The binder covered a patch of the mRNA interferase MazF, from an unclassified Candidatus Kentron, made up of strands, loops and a little helix. Lysines and arginines lay there beside hydrophobic side chains, including a tryptophan.

Target sequence: MPSMTTYNFGDVVLVGFPFTDLQTTKKRPAVVISRKTYQQNRPDVILMAVTSRIRQPLATGEAMLKDWQVAGLARPSVLKPLIATLEQRRIVKVMGRLSVADMADLDVLIQTILGNSPHE

The binder was a nanobody (VHH), with this starting sequence: QVQLQESGGGLVQPGGSLRLSCAASGDTSSIYDVGWYRQSPGKQRELVATIDEDGDTFHVYSVKGRFTISRENAKNAWYLQMNSLKPEDTGVYYCHAELTKPGDSWGQGTQVTVSS

A model of the two together, with the target as the first chain:
């Protein structure tokens, strides 16, 4: 029997992301940004989008992933300020995990995007 | 299940060209991303190029401008056009498919040797 899978902050997952879903067959990488305690009390996770469509200079709320290959991504990629709450069952698989450096950048990015999230 | 078979490797002189092919069979509709990787003697397998289902590509710096990954219109074959080959391009080239389901698939590899 498969156990309930919980995801760590900074996990890179393959997921059916709703903002691109015209037919639901396309999957995209995303980063888990919700805490395990949130996930344990709800059937969903909160994700931040990843894109390989990179434009320089990066826009406010974007951050380059320094260690994209170690994270399980196929191309140089950017975190985007596109955040969604999705059911855990939409996650196809874990592709990898952000490096320590990219995790730190993600923390900074979340504080840049969200108003009162930095409390704590 | 997805099966991949590479072909097109061989021996070429420096400056020559080769075209590698990767043919997929089985559950090919589950293929989300395809890449070419290579393993040189004494080294770890390394990424060469990738292409996604929308046709967006990436090539590592050492091959950019010389190699071109591409996809057949029928979406069950992929190619790596290798031009201006150098001795350092020598290695076994593998096709890799990332799937929209758990797991992935690797081909068995095709040898490329660039030598005078």
């Amino acid at each position: 029997m498969p156990s309930m899978t919980t995801y760590n902050f900074g996990d890179v997952v393959l997921v059916g992301f709703p903002f691109t879903d015209l037919q639901t067959t396309k999957k995209r990488p995303a980063v888990v940004i919700s805490r395990k305690t949130y996930q344990q009390n709800r059937p969903d996770v909160i994700l931040m989008a990843v894109t390989s469509r990179i434009r320089q200079p990066l826009a406010t709320g974007e951050a380059m992933l320094k260690d994209w290959q170690v994270a399980g991504l196929a191309r140089p990629s950017v975190l985007k300020p596109l955040i969604a709450t999705l059911e855990q069952r939409r996650i196809v698989k874990v592709m990898g995990r952000l490096s320590v450096a990219d995790m730190a950048d993600l923390d900074v990015l979340i504080q840049t995007i969200l108003g009162n999230s930095p409390h704590e | 299940q997805v099966q991949l078979q590479e072909s097109g490797g061989g021996l070429v002189q420096p400056g020559g060209s080769l075209r590698l092919s990767c043919a997929a069979s089985g559950d090919t509709s589950s293929i989300y991303d395809v890449g070419w990787y290579r393993q040189s003697p004494g080294k770890q397998r390394e990424l060469v190029a990738t292409i996604d289902e929308d046709g967006d590509t990436f090539h590592v710096y050492s091959v950019k401008g010389r190699f071109t990954i591409s996809r057949e219109n029928a979406k069950n074959a992929w190619y790596l056009q290798m031009n201006s080959l150098k001795p350092e391009d020598t290695g076994v080239y593998y096709c890799h498919a990332e799937l929209t389901k758990p797991g992935d698939s690797w081909g068995q590899g095709t040898q490329v040797t660039v030598s005078s």

Residues are numbered sequentially along each chain, without an antibody numbering scheme. All structures were computed, and each effect came from comparing modelled interfaces rather than from measurement. Every candidate made one or more swaps in the working design, meaning the best binder up to that point.

## Candidate 1: positions 52 and 54

D52->R and D54->N removed acids from the binder's CDR2 loop. D52 had packed against target R75 and formed a salt bridge with it, while D54 had paired with target K26 and R28.

The candidate was predicted to bind far worse and could not be placed reliably. Losing negative charge and adding positive charge beside these basic residues was the likely cause, though the swaps were not tested separately.

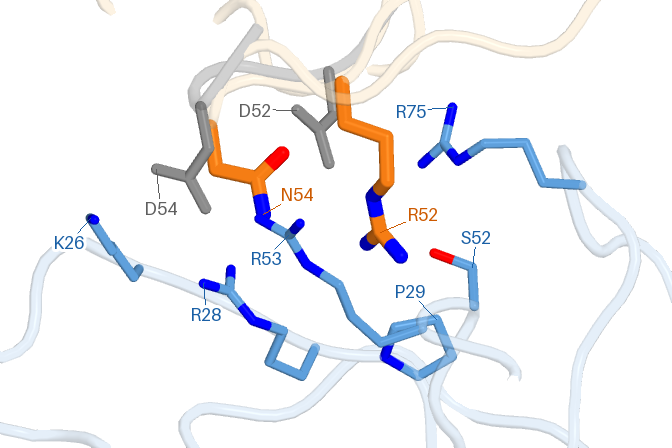
D52->R and D54->N, overlaid on the earlier pose, with old side chains gray, new ones orange and target residues, including K26, R28 and R75, blue. Only one of the repeated predictions is pictured each time, with dashes for its possible hydrogen bonds; the discussion ignores those that don't recur across predictions.

## Candidate 2: position 58

F58->T put a small polar side chain in CDR2, where a ring had rested against target W68, R75 and P76.

Predicted binding was far worse, with no dependable pose. Threonine probably could not cover the surface offered by the tryptophan, the proline and the arginine's long side chain.

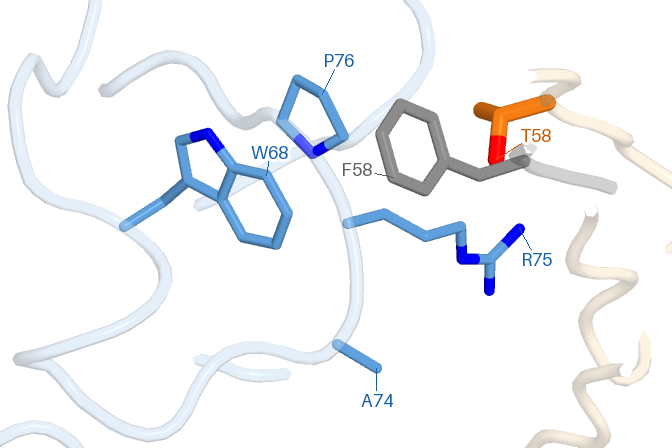
F58->T beside target W68, R75 and P76.

## Candidate 3: position 58

F58->W enlarged that same ring lying against target W68, R75 and P76.

The candidate was predicted to bind about as well as the working design and was not kept. Tryptophan held the same partners, and the binder's framework residue L47 gained contact with target Q69. The site apparently accepted a larger ring without rewarding it.

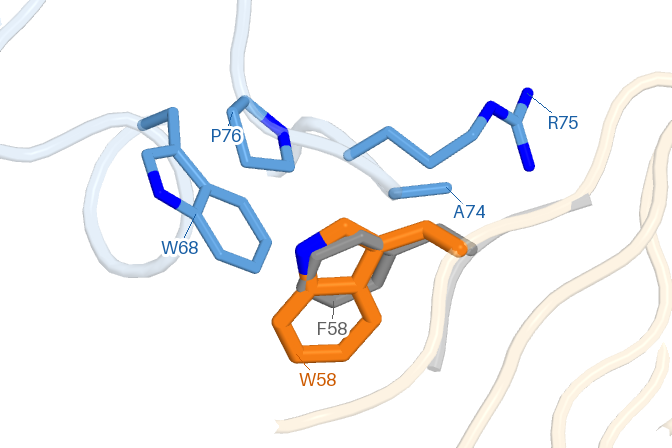
F58->W beside target W68, R75 and P76.

## Candidate 4: positions 33 and 103

D33->E lengthened a CDR1 acid that had formed a salt bridge with target R75. G103->P changed a CDR3 glycine whose backbone had hydrogen-bonded to target K93.

This pair was predicted to bind worse, and its placement was uncertain. Proline restricts the backbone and lacks an amide hydrogen, so it may have disturbed CDR3, but the longer acid could also have contributed.

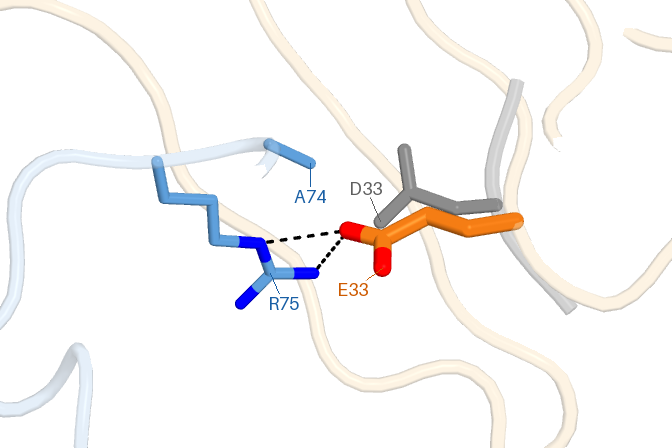
D33->E beside target A74 and R75.

## Candidate 5: positions 56 and 58

In CDR2, D56->I replaced an acid paired with target R53, and F58->Y added a hydroxyl to the ring against target W68, R75 and P76.

Predicted to bind better, this candidate became the working design. I56 packed against target R53, and Y58 kept the ring's contacts. Nonpolar contact may have served better than an exposed salt bridge, although neither swap could be credited alone.

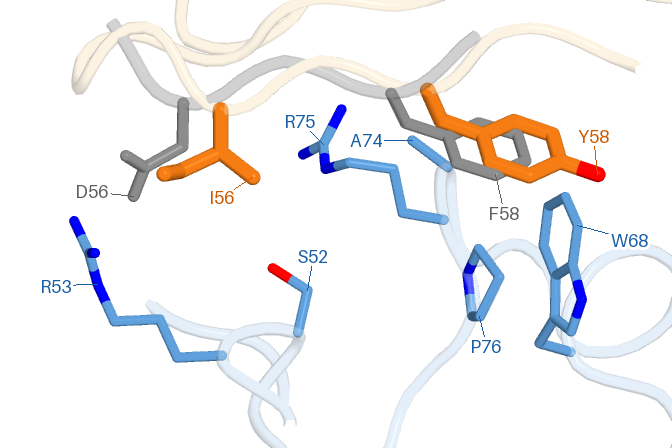
D56->I and F58->Y near target R53, W68, R75 and P76.

## Candidate 6: positions 50 and 58

T50->D changed a CDR2 residue that had packed on target A74 and hydrogen-bonded to its backbone and to target R75. Y58->Q removed the ring from target W68, R75 and P76.

The model predicted far worse binding and found no convincing pose. Losing the ring might have been enough, as in candidate 2, leaving the effect of D50 unknown.

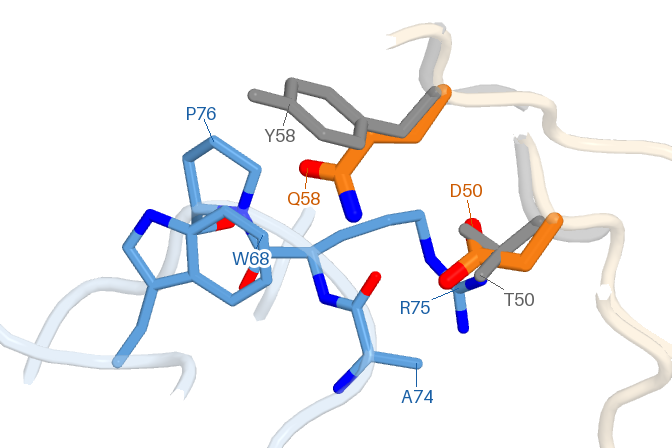
T50->D and Y58->Q, overlaid on the earlier pose, near target W68, A74, R75 and P76.

## Candidate 7: position 56

I56->V shortened the side chain lying against target R53 by one carbon.

Predicted binding was essentially unchanged, and isoleucine stayed. Valine only grazed target R53 and R75, which suggested that close packing here mattered little.

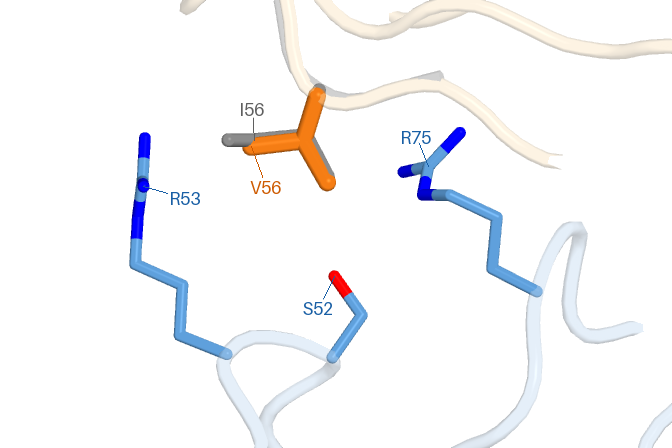
I56->V near target R53 and R75.

## Candidate 8: positions 32 and 103

Y32->R replaced a CDR1 ring that had leaned on target L14. G103->Y added bulk where the binder's backbone had bonded to target K93.

Together they were predicted to bind far worse, and no reliable complex emerged. Arginine was plausibly a poor partner for a leucine amid basic residues, and tyrosine may have crowded CDR3.

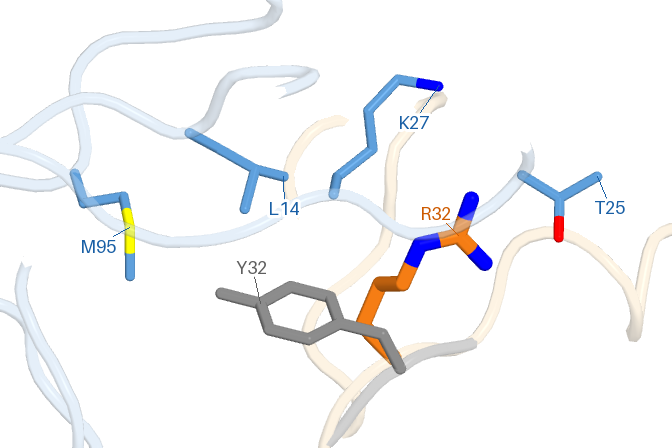
Y32->R, overlaid on the earlier pose, near target L14, K27 and M95.

## Candidate 9: position 33

D33->W exchanged the CDR1 acid paired with target R75 for a large aromatic side chain.

This single swap was predicted to bind better and was carried forward. W33 packed on target A74, and binder I56 reached target R75. Binder T50 lost its hydrogen bond to R75, D52 its packing there, and D54 a salt bridge it then had with target R53. Covering the target loop around A74 apparently outweighed those losses.

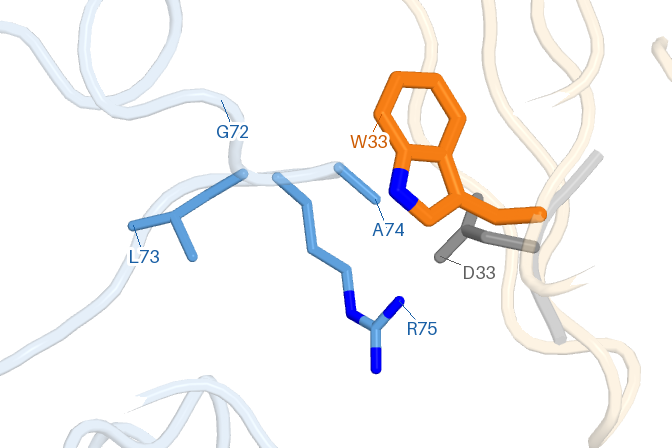
D33->W beside target G72, L73, A74 and R75.

## Candidate 10: positions 52 and 99

D52->R reversed the charge that had paired with target R75. L99->N changed a CDR3 residue whose backbone had hydrogen-bonded to target K93.

Binding was predicted to be far worse, with the pose unresolved. The swap shared with candidate 1 pointed to repulsion between binder R52 and target R75, though another swap accompanied it both times.

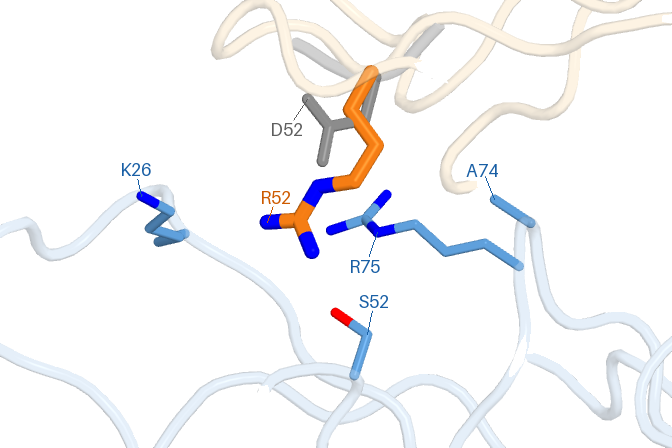
D52->R, overlaid on the earlier pose, near target K26 and R75.

## Candidate 11: positions 32 and 58

Y32->V shrank the binder's side chain against target L14, while Y58->D put an acid in place of the ring on target W68, R75 and P76.

The resulting nanobody was predicted to bind far worse and had no trustworthy placement. A possible charge pair with target R75 seemingly could not make up for the missing rings.

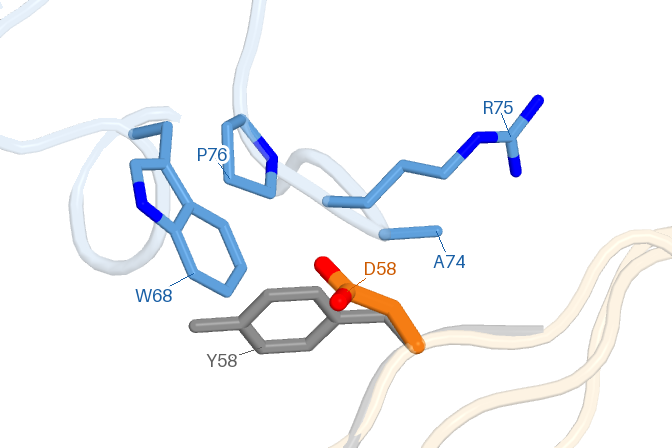
Y58->D, overlaid on the earlier pose, near target W68, R75 and P76.

## Candidate 12: positions 99 and 103

L99->I and G103->R altered CDR3 residues that had each bonded to target K93 through their backbones.

The prediction was for far worse binding. I99 kept its bond, but R103 made no lasting contact, and binder K101 lost its own backbone bond to K93. Binder Y32 gained packing on target M95. A bulky positive side chain near the lysine may have unsettled the loop, though I99 could have played a part.

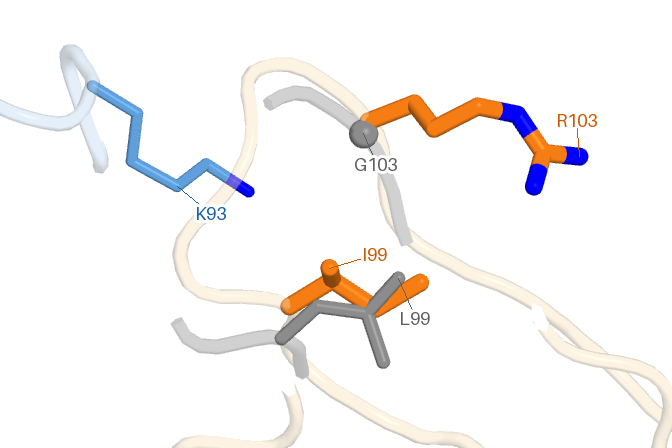
L99->I and G103->R near target K93.

## Candidate 13: positions 33 and 102

W33->D restored the original acid in place of the ring on target A74. P102->F changed a CDR3 proline that had only brushed target V92 and K93.

This candidate was predicted to bind worse. D33 and T50 regained their bonds to target R75, and Y32 engaged target K93, but F102 found no stable partner. Binder L47 lost target W68 and Q69, and I56 lost R75. The result fitted candidate 9's preference for a ring at 33, with F102's share unknown.

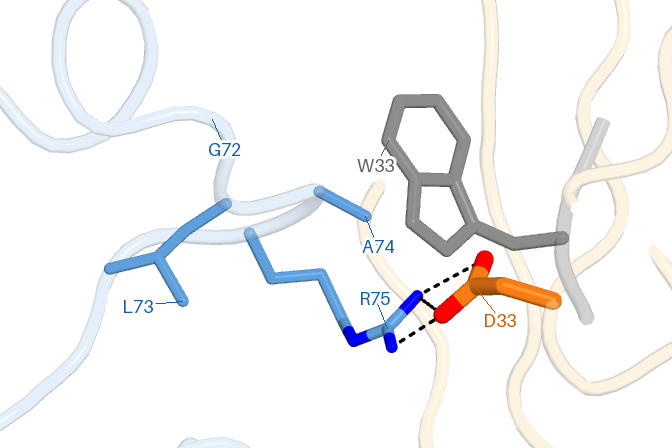
W33->D beside target G72, L73, A74 and R75.

## Candidate 14: positions 33 and 98

W33->Y changed the ring on target A74. E98->F replaced a CDR3 acid that had packed against target K93 and formed a salt bridge with it.

The pair was predicted to bind better, and both swaps entered the working design. Y33 packed on target L73 and A74 and hydrogen-bonded to the backbone of target G72. F98 lay against target K93 and M95, while binder D104 took over the salt bridge. Binder Y32 gained packing and a backbone bond at target K27. Broader packing with the charge pairing preserved probably helped, though neither swap was isolated.

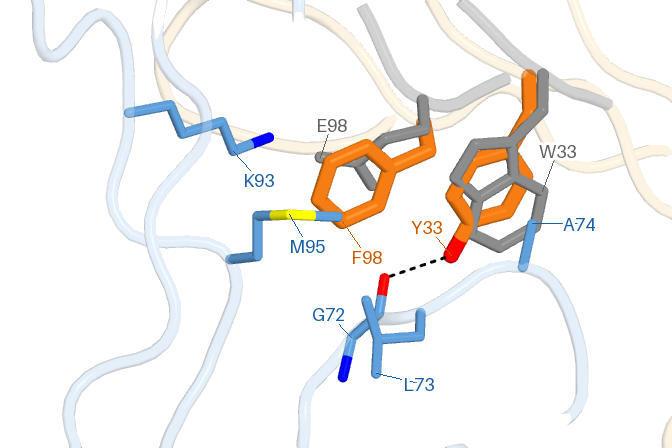
W33->Y and E98->F near target G72, L73, A74, K93 and M95.

## Candidate 15: positions 33 and 100

Y33->E put an acid where the ring had met target G72, L73 and A74. T100->H enlarged a CDR3 residue resting on target K27.

Far worse binding was predicted, and the pose shifted. E33 touched target A74 and paired with R75, H100 packed on target K26 and K27, and I56 and F98 gained contacts with target R75 and A74, respectively. However, binder Y32 left K27, and D52 lost its salt bridge to R75. The new acid may have competed with D52, or histidine may have displaced Y32.

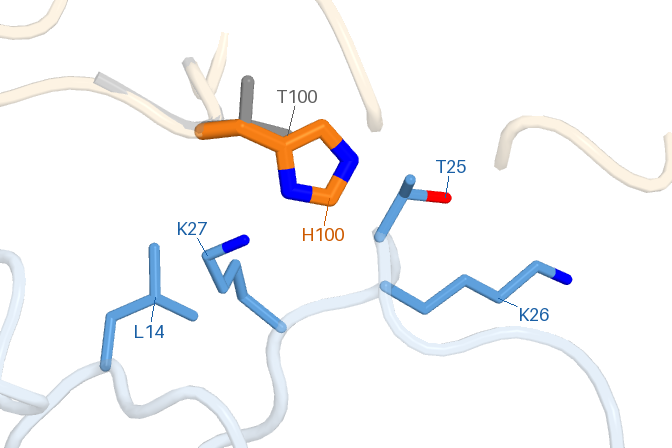
T100->H, with the old binder overlaid on the new pose, near target K26 and K27.

## Candidate 16: positions 58 and 103

Y58->Q took the ring off target W68, R75 and P76, and G103->Q added a side chain where the backbone had bonded to target K93.

The candidate was predicted to bind far worse, without a credible pose. Either swap could have been responsible, given the earlier results at both positions.

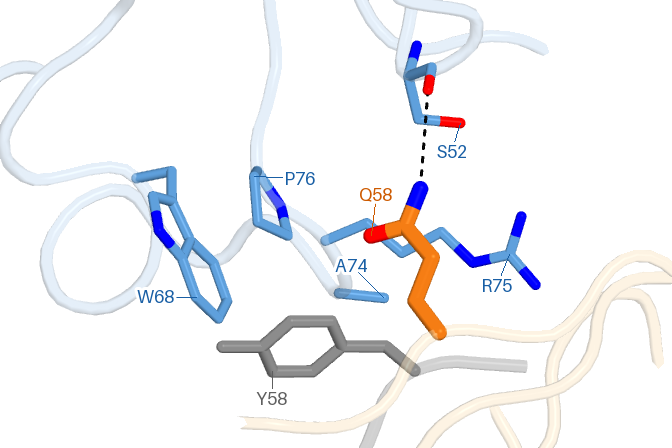
Y58->Q near target W68, R75 and P76.

## What the predictions favored

Candidate 14 was the best overall, predicted to bind far better than the start and with a confidently modelled interface. It carried D33->Y, D56->I, F58->Y and E98->F.

Final sequence: QVQLQESGGGLVQPGGSLRLSCAASGDTSSIYYVGWYRQSPGKQRELVATIDEDGITYHVYSVKGRFTISRENAKNAWYLQMNSLKPEDTGVYYCHAFLTKPGDSWGQGTQVTVSS

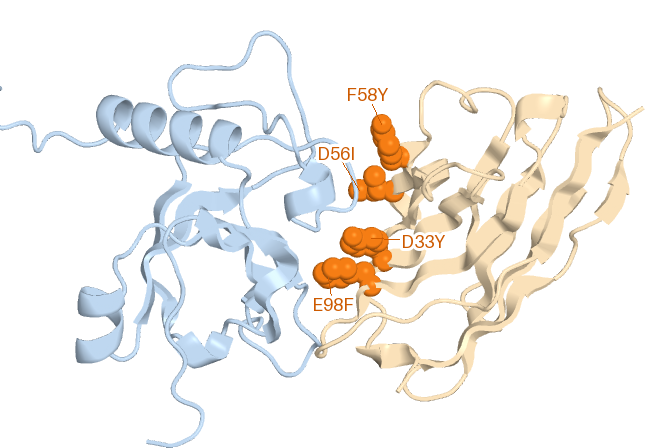
The final complex, with the target pale blue, the binder pale orange and side chains that differ from the start as orange spheres.

Although this surface was rich in positive charge, the predictions favored aromatic packing supported by well-placed acids. The clearest preferences were for rings at binder position 58, against target W68, R75 and P76, and at 33, over the target loop around A74. Binder Y32 against target L14 and K27, and F98 against target K93 and M95, extended that packing, though they were assessed only in paired swaps. At 56, isoleucine and valine served about equally.

The favored design also kept binder D52, D54 and D104 opposite target R75, K26 and K93, respectively, along with T50 against target A74 and CDR3 backbone bonds to K93. The predictions argued against non-aromatic residues at 58 and an acid at 33. Less certainly, since these swaps never came alone, they also argued against arginine at 52 and against replacing the glycine at 103.